The target is a phosphoribulokinase/uridine kinase domain-containing protein from Tetragenococcus halophilus.

Target sequence: MTNSKVVIVSGMGGSGKTTVVRELAKNYTNSKCLFFDDYDIDVLPSTPSLYTPIQLAVNQYDISALLEDLKMAYGSYAYLFVDFPFGYKHKSIKAIIDKVIYVKTPLDICFARRLLRDFKDETASSIKSVTEHYLNFGRPIFIDYENFVIQEADLIVDGTLDINTNIEIIKNNLL

The starting binder is a 64-residue miniprotein: SKGEEQLAEFERQKQALLAEKLEDQEQYLRENPGASPEEYKAFVHANYQELYRLKPQFGLDIFQ

Computed backbone of the complex, before any changes:
Amino acid sequence: MTNSKVVIVSGMGGSGKTTVVRELAKNYTNSKCLFFDDYDIDVLPSTPSLYTPIQLAVNQYDISALLEDLKMAYGSYAYLFVDFPFGYKHKSIKAIIDKVIYVKTPLDICFARRLLRDFKDETASSIKSVTEHYLNFGRPIFIDYENFVIQEADLIVDGTLDINTNIEIIKNNLL
Amino acid sequence: SKGEEQLAEFERQKQALLAEKLEDQEQYLRENPGASPEEYKAFVHANYQELYRLKPQFGLDIFQ
Repeated sequence: MTNSKVVIVSGMGGSGKTTVVRELAKNYTNSKCLFFDDYDIDVLPSTPSLYTPIQLAVNQYDISALLEDLKMAYGSYAYLFVDFPFGYKHKSIKAIIDKVIYVKTPLDICFARRLLRDFKDETASSIKSVTEHYLNFGRPIFIDYENFVIQEADLIVDGTLDINTNIEIIKNNLL
Repeated sequence: SKGEEQLAEFERQKQALLAEKLEDQEQYLRENPGASPEEYKAFVHANYQELYRLKPQFGLDIFQ
């Protein structure tokens, strides 16, 4: 019996990591996808304060519901593709991970993509406000998180490239 | 600094909202002691829905 290959896809908000997961699943028919955002992890009461050092904060996210689904699916699929922002850095999942792909997208592009996604029906004042918040304190937090969670990734792909190009890179270099 | 003030305001709003939603969750658990994992997951999703709007408004949607 062949073990499942657990492939994490990580990246900052707006990087395109979810698109990579979905397209990988289209290219690997015996596969299942799991998505961080489906488990409400980032809104649970256990979420760390932004004052918590990043190295400690990552492990305070309660990923148990995602991990339970991953363990239940394990062994039933050749590939398990997991949209998961923390790469290898969460102790609760590290032992089951076979590969980490990091989708590296310039943070200005990530921010622009999030504005288009989340602020399409918002006022100019609302857009100005979020932009000021990002420049005043948010951006350094994104930089610090990226610098930590990218570490030890098995493959880094450019999130600005065409998705089919990135899928071929992943297939030829990692899977 | 403006950055420090904005971070403190985010944390204040997050904690106030979480305190409200934690009380609602405690009431749910008291009223539904036999809830299945699926029922509990659905409650958590609905209960904490408002927090999904908070991080984007502060430019802090780090993982989404």

The target's site includes an acidic stretch around Asp40 and Asp42, a largely nonpolar loop from Val43 to Tyr51, a helical face bearing His133 and Phe137, and an aromatic region around Tyr61, Phe86 and Tyr145. The binder meets it with two helices and a C-terminal tail. All structures here are models, and every verdict on binding is a prediction drawn from them, not a measurement.

Each candidate makes two changes to the running best, initially the starting binder, and is compared with it.

## Candidate 1

With p.Leu60Asp and p.Phe63Ser, the modelled interface deteriorates sharply. In the starting tail, Leu60 rests on target Leu50 and Phe137, while Phe63 nestles among target Tyr61, Pro85, Phe86 and Tyr145. The candidate cannot be placed reliably on the target, probably because small polar side chains replace two hydrophobic anchors at once.

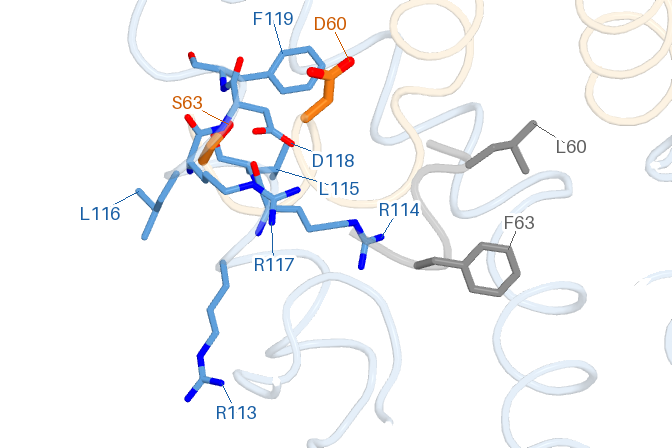
Changes p.Leu60Asp and p.Phe63Ser, superimposed on the earlier pose near target Arg113 to Phe119, with old side chains gray, new ones orange and target residues blue. These views use one predicted model apiece and draw its polar contacts as dashes; a bond that most other predictions lack is treated as absent in the text.

## Candidate 2

The modelled interface deteriorates severely with p.Lys55Ala and p.Asp61Asn. Lys55, in the second helix, originally forms a salt bridge with target Asp42, and Asp61, in the tail, forms one with target Arg117. Neither replacement is charged, and no dependable pose emerges. Lost charge pairing is a plausible cause, though the two effects cannot be separated.

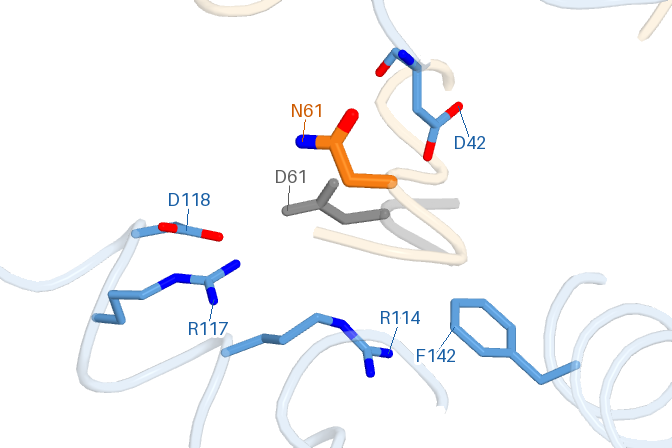
Change p.Asp61Asn with target Asp42, Arg114, Arg117 and Asp118.

## Candidate 3

Combining p.Tyr48Asp and p.Ile62Val leaves the modelled interface about level. In the second helix, Asp48 gives up most of the tyrosine's packing against target Val43 and Pro45. In the tail, Val62 loses target Ile141 but gains Met12, keeping Phe142, Tyr145 and the backbone hydrogen bond to Gly13. Gains may offset losses. The starting binder remains the running best.

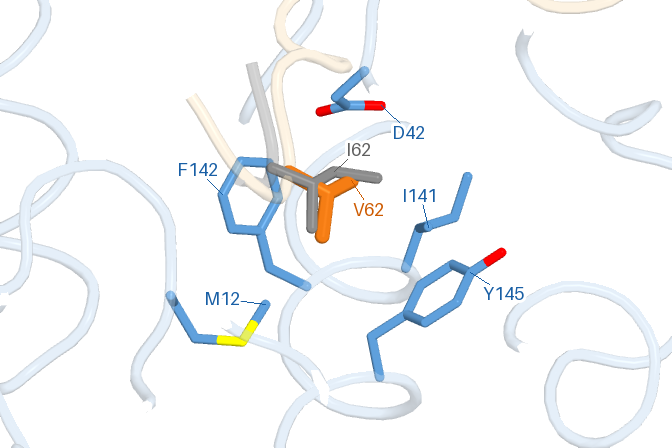
Change p.Ile62Val with target Met12, Ile141, Phe142 and Tyr145.

## Candidate 4

With p.Tyr52Lys and p.Gln64Ser, the modelled interface improves. In the second helix, Lys52 replaces the tyrosine's hydrogen bond to target Asp40 with a salt bridge, while still lying against Val43. At the tail's end, Ser64 hydrogen-bonds to target Asp37, where glutamine only packed. Binder Gln49 also gains a hydrogen bond to target Asp40. Both changes plausibly suit this acidic surface, and both pass into the running best.

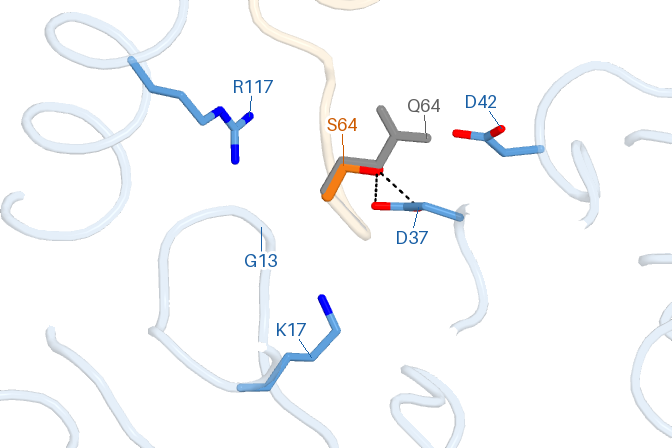
Change p.Gln64Ser with target Lys17, Asp37, Asp42 and Arg117.

## Candidate 5

The changes p.Leu60Ala and p.Phe63Leu make the modelled interface deteriorate sharply. Ala60 no longer reaches target Leu50 or Phe137. Leu63 keeps the phenylalanine's partners and adds target Phe36. The lost packing at 60 is therefore the more visible suspect, although leucine may also fill the aromatic region less well.

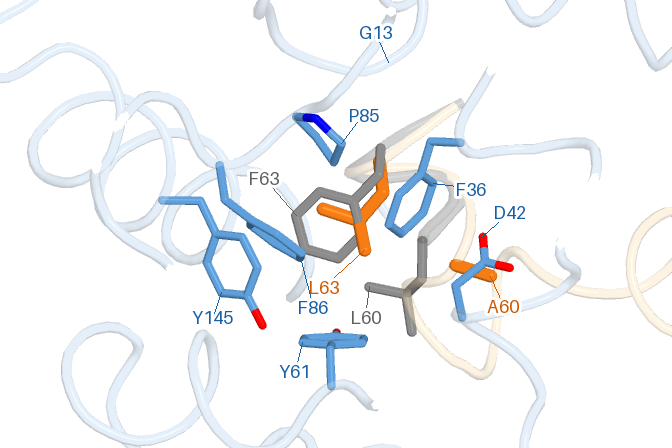
Changes p.Leu60Ala and p.Phe63Leu with target Phe36, Asp42, Tyr61, Phe86 and Tyr145.

## Candidate 6

Under p.Glu4Lys and p.Leu60Phe, the modelled interface deteriorates greatly. Position 4, in the first helix, only grazes target Tyr51 with either charge. Phe60 leaves target Leu50 and Phe137 for Val43, and binder Gln6, Gln57 and Phe58 lose contacts with target His133. The ring seems not to fit the leucine's place, suggesting that shape matters as well as hydrophobicity.

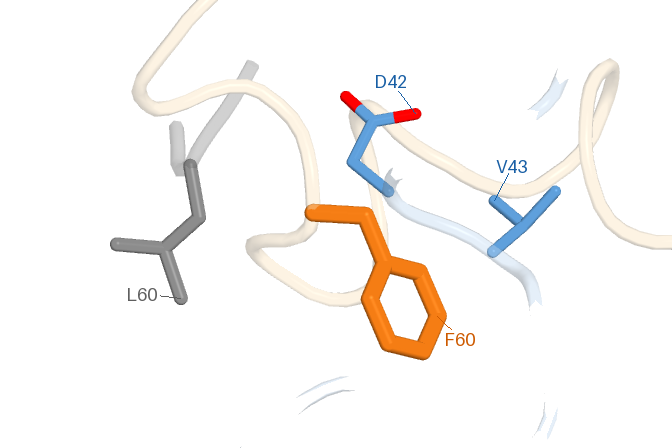
Change p.Leu60Phe with target Asp42 and Val43, the old binder superimposed on the new pose.

## Candidate 7

A steep deterioration of the modelled interface follows p.Gly3Ser and p.Lys52Glu. Position 3 stays at the fringe, near target Asn136 and Phe137. Glu52 keeps contact with target Val43 but loses the salt bridge to Asp40, and binder Gln49 loses its hydrogen bond to that aspartate. Repulsion between a new carboxylate and the acidic stretch is the likeliest explanation.

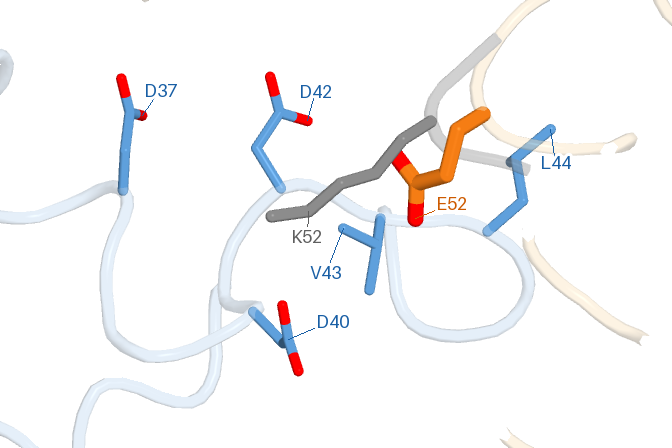
Change p.Lys52Glu with target Asp37, Asp40, Asp42 and Val43.

## Candidate 8

With p.Leu22Tyr and p.His45Asn, the modelled interface deteriorates. Leu22, in the first helix, touches target Pro45, whereas Tyr22 finds no lasting partner. His45, in the second helix, lies against target Asp40 and hydrogen-bonds to it; the shorter asparagine scarcely reaches. Either loss could contribute.

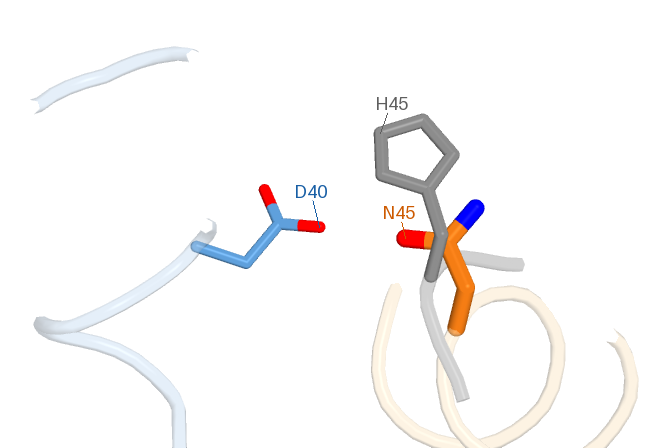
Change p.His45Asn with target Asp40.

## Candidate 9

The pair p.Leu51Tyr and p.Ile62Trp causes the modelled interface to deteriorate sharply. Tyr51, in the binder's second helix, meets target Val43 as leucine does. Trp62 keeps the backbone bond to target Gly13 but trades Tyr145 for Leu50, while binder Phe10 loses its contact with Leu50. The bulky indole may crowd the site and displace the first helix.

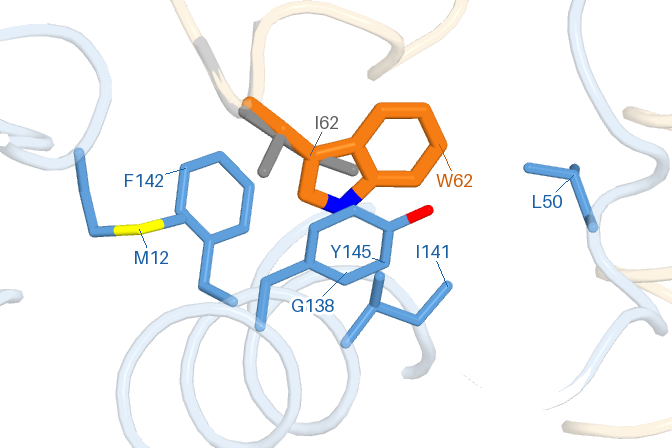
Change p.Ile62Trp with target Leu50, Ile141, Phe142 and Tyr145.

## Candidate 10

The modelled interface holds steady with p.Lys14Arg and p.Phe58Tyr. In the first helix, Arg14 loses the lysine's hydrogen bond to the backbone of target Pro48. In the second, Tyr58 preserves the ring's packing against target His133 and Phe137. Both changes appear tolerated, but neither is kept.

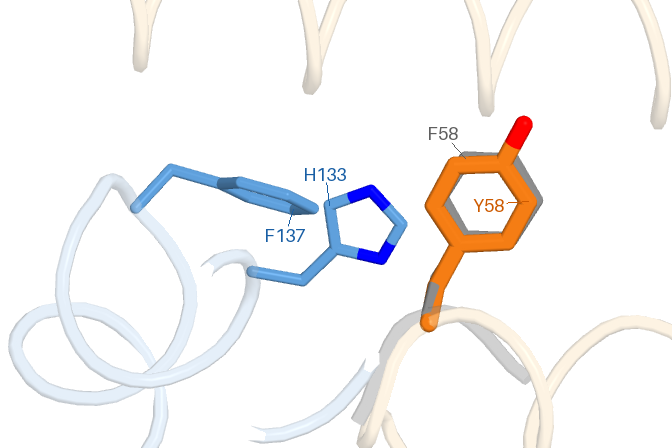
Change p.Phe58Tyr with target His133 and Phe137.

## Candidate 11

When p.His45Asn accompanies p.Gln49Phe, the modelled interface deteriorates. The original residues, one helical turn apart, both hydrogen-bond to target Asp40. Asn45 again makes only marginal contact, and Phe49, which has no side-chain donor, makes none that persists. The result suggests that this carboxylate favors donors long enough to reach it.

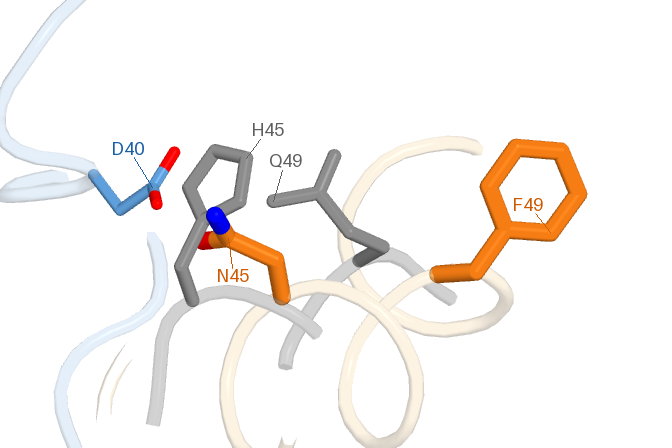
Changes p.His45Asn and p.Gln49Phe with target Asp40.

## Candidate 12

With p.Lys14Met and p.Phe63Tyr, the modelled interface deteriorates. Met14 exchanges the hydrogen bond to target Pro48 for packing against Val43. Tyr63 retains the phenylalanine's contacts, touches target Asp42 and hydrogen-bonds to Tyr61. Elsewhere, binder Tyr48 loses target Pro45, and binder Gln49 loses its bond to target Asp40. These mixed effects do not clearly explain the decline.

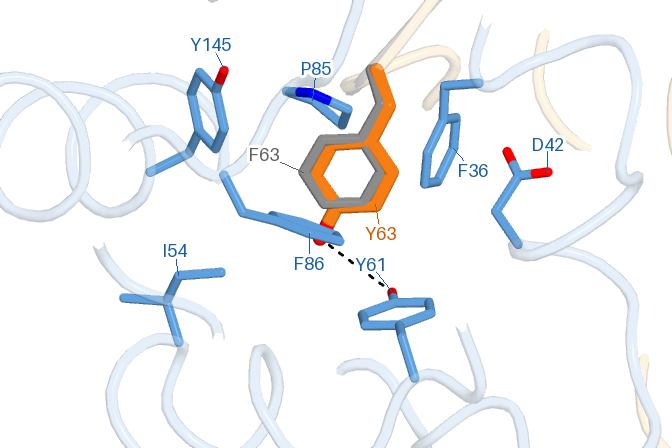
Change p.Phe63Tyr with target Asp42, Tyr61, Pro85, Phe86 and Tyr145.

## Candidate 13

The changes p.Lys41Arg and p.Pro56Ala, both in the second helix, improve the modelled interface. Lys41 has no consistent partner, but Arg41 lays its longer side chain against target Tyr39. Ala56, like proline, only brushes target Phe119 and Val130, though it may steady the helix by restoring a backbone NH. Either could account for the gain, which comes despite binder Asp61 losing its salt bridge to target Arg117 and binder Gln49 its bond to target Asp40. Both changes join the running best.

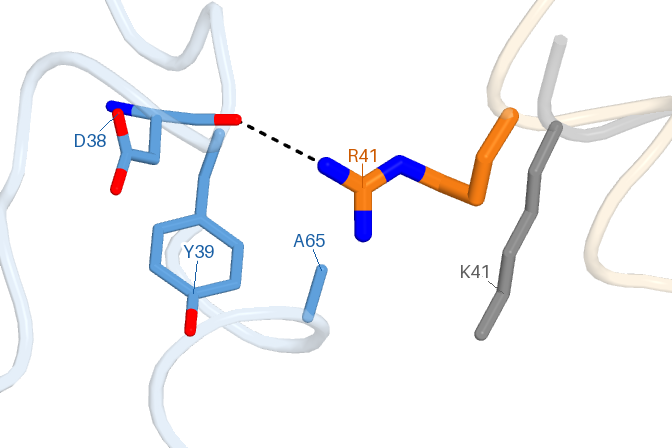
Change p.Lys41Arg with target Asp38, Tyr39 and Ala65.

## Candidate 14

The modelled interface deteriorates with p.Glu4Ile and p.His45Tyr. Ile4 loses only a glancing contact with target Tyr51. Tyr45 loses the histidine's hydrogen bond and close packing with target Asp40. Since both a smaller and a larger donor miss this bond, histidine's particular geometry probably matters.

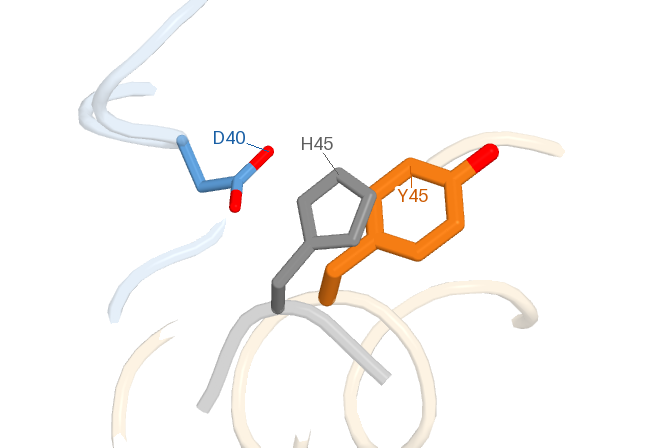
Change p.His45Tyr with target Asp40.

## Candidate 15

With p.Leu7Asn and p.Phe58Met, the modelled interface deteriorates heavily. From the first helix, Leu7 spans target Leu50, Tyr51 and Phe137; polar Asn7 keeps only Leu50. Met58 gives up packing against target His133 and Phe137, making a backbone hydrogen bond to His133 instead. Binder Gln6 also loses target Phe137, so exposure of this hydrophobic patch is a likely cause.

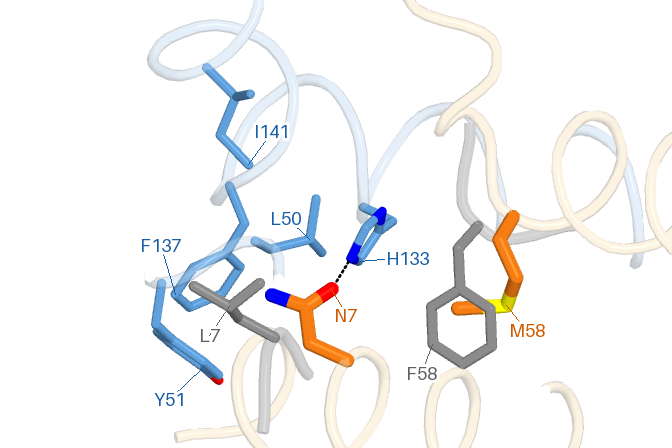
Changes p.Leu7Asn and p.Phe58Met with target Leu50, Tyr51, His133 and Phe137.

## Candidate 16

Together, p.Glu4Ile and p.Phe58Asn leave the modelled interface essentially unchanged, and the running best stands. Ile4 again has no lasting contact. Asn58 replaces ring packing with a hydrogen bond to target His133, while binder Lys52 and Asp61 gain salt bridges to target Asp42 and Arg117, respectively. This tolerance points toward Leu7 as the costlier loss in candidate 15, and His45 in candidate 14.

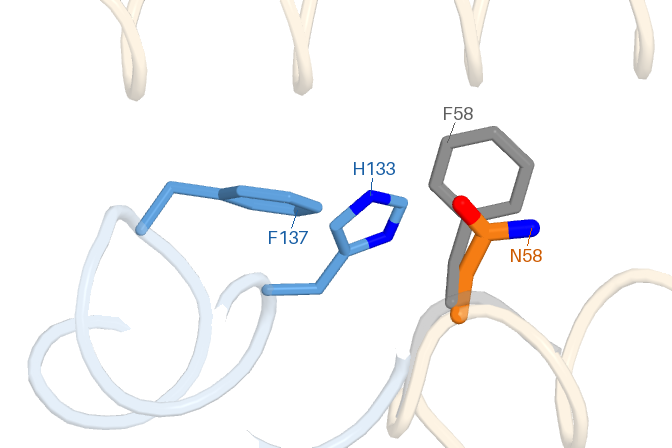
Change p.Phe58Asn with target His133 and Phe137.

## Candidate 17

With p.Tyr48Ile and p.Leu60Ile, the modelled interface deteriorates. Ile48 keeps target Val43 but exchanges Pro45 for Asp40. Ile60 retains target Phe137 and loses Leu50. Because position 48 accepts aspartate in candidate 3, the likelier problem is at 60, where isoleucine branches closer to the backbone and seems unable to bridge both partners.

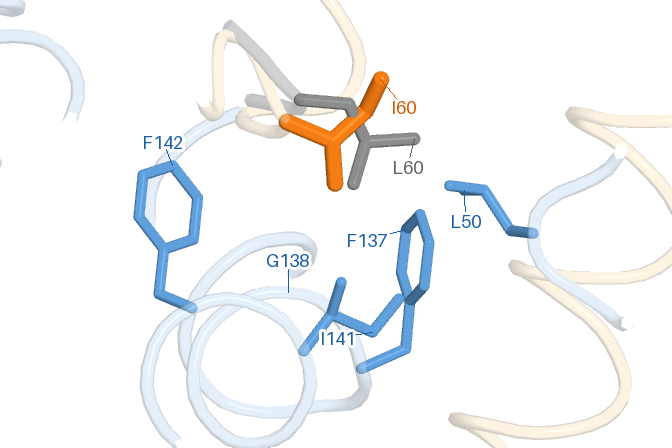
Change p.Leu60Ile with target Leu50, Phe137 and Ile141.

## Candidate 18

Deterioration of the modelled interface follows p.Gln6Val and p.Lys55Tyr. In the first helix, Val6 still touches target His133 and Phe137 but cannot make the glutamine's hydrogen bond to Asn136. Tyr55 lies against target Val43, forfeiting the salt bridge and hydrogen bond to Asp42. Binder Glu11 also loses its contacts with target Ser49 to Tyr51. Nonpolar packing apparently fails to repay these losses.

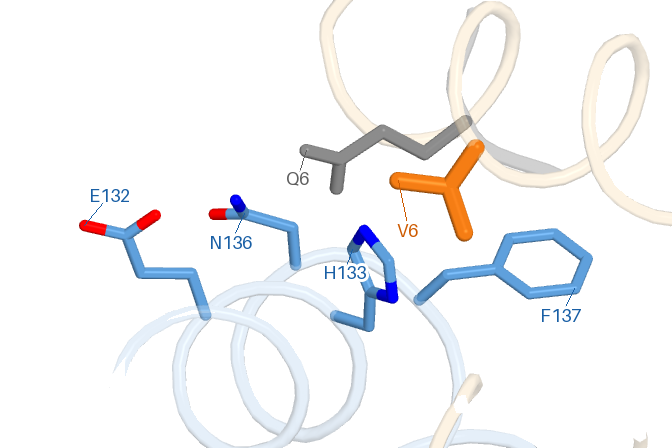
Change p.Gln6Val with target His133, Asn136 and Phe137.

## Candidate 19

Little changes in the modelled interface with p.Lys14Arg and p.Phe58Leu. Arg14 loses the lysine's hydrogen bonds to target Thr47 and Pro48, and Leu58 keeps target His133 but not Phe137. A new salt bridge from binder Lys52 to target Asp42 may compensate. Neither change is adopted.

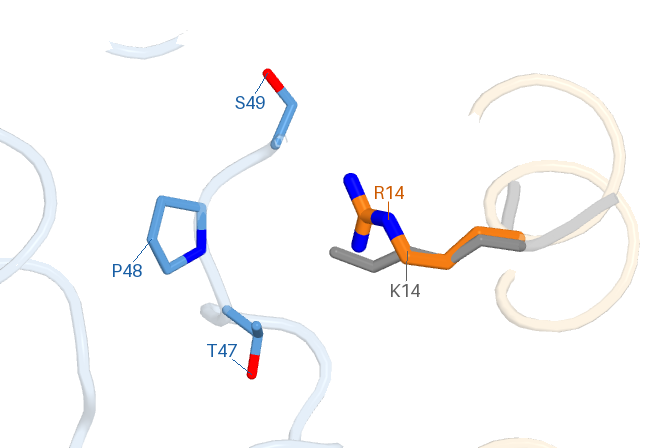
Change p.Lys14Arg with target Thr47, Pro48 and Ser49.

## What the predictions favor

The best design overall is candidate 13, carrying p.Lys41Arg, p.Tyr52Lys, p.Pro56Ala and p.Gln64Ser. Its interface is confidently predicted and greatly improved over the starting model.

Final sequence: SKGEEQLAEFERQKQALLAEKLEDQEQYLRENPGASPEEYRAFVHANYQELKRLKAQFGLDIFS

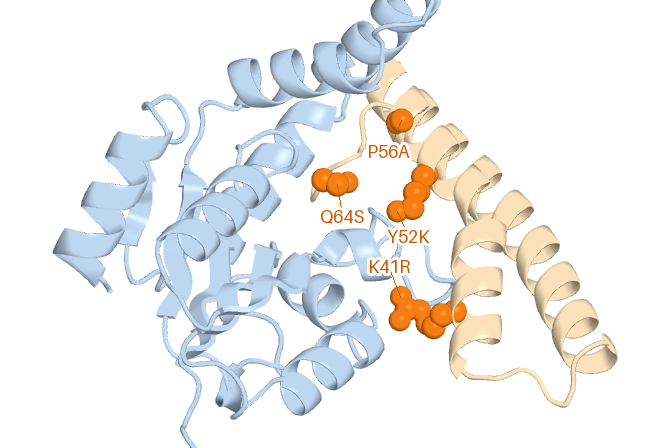
The final complex, with the target pale blue, the binder pale orange and side chains that differ from the start as orange spheres.

Because every candidate pairs two changes, preferences at single positions remain inferences. The predictions favor a closely fitted hydrophobic center: binder Leu7 and Leu60 against target Leu50 and Phe137, isoleucine or valine at 62 beside target Phe142 and Tyr145, and binder Phe63 in the aromatic region. Every candidate that replaces Leu60 or Phe63 fares worse.

Along the target's acidic stretch, they favor positive charges and well-placed donors: binder His45 and Lys52 at target Asp40, and binder Lys55 at target Asp42. Binder Arg41, Ala56 and Ser64 belong to the improving pairs, while positions 4 and 58 appear permissive and position 14 accepts arginine.

The models argue against a negative charge at binder position 52, an uncharged residue at 55, a bulky ring at 60 or 62, and small polar side chains in place of the hydrophobic anchors at 7, 60 and 63.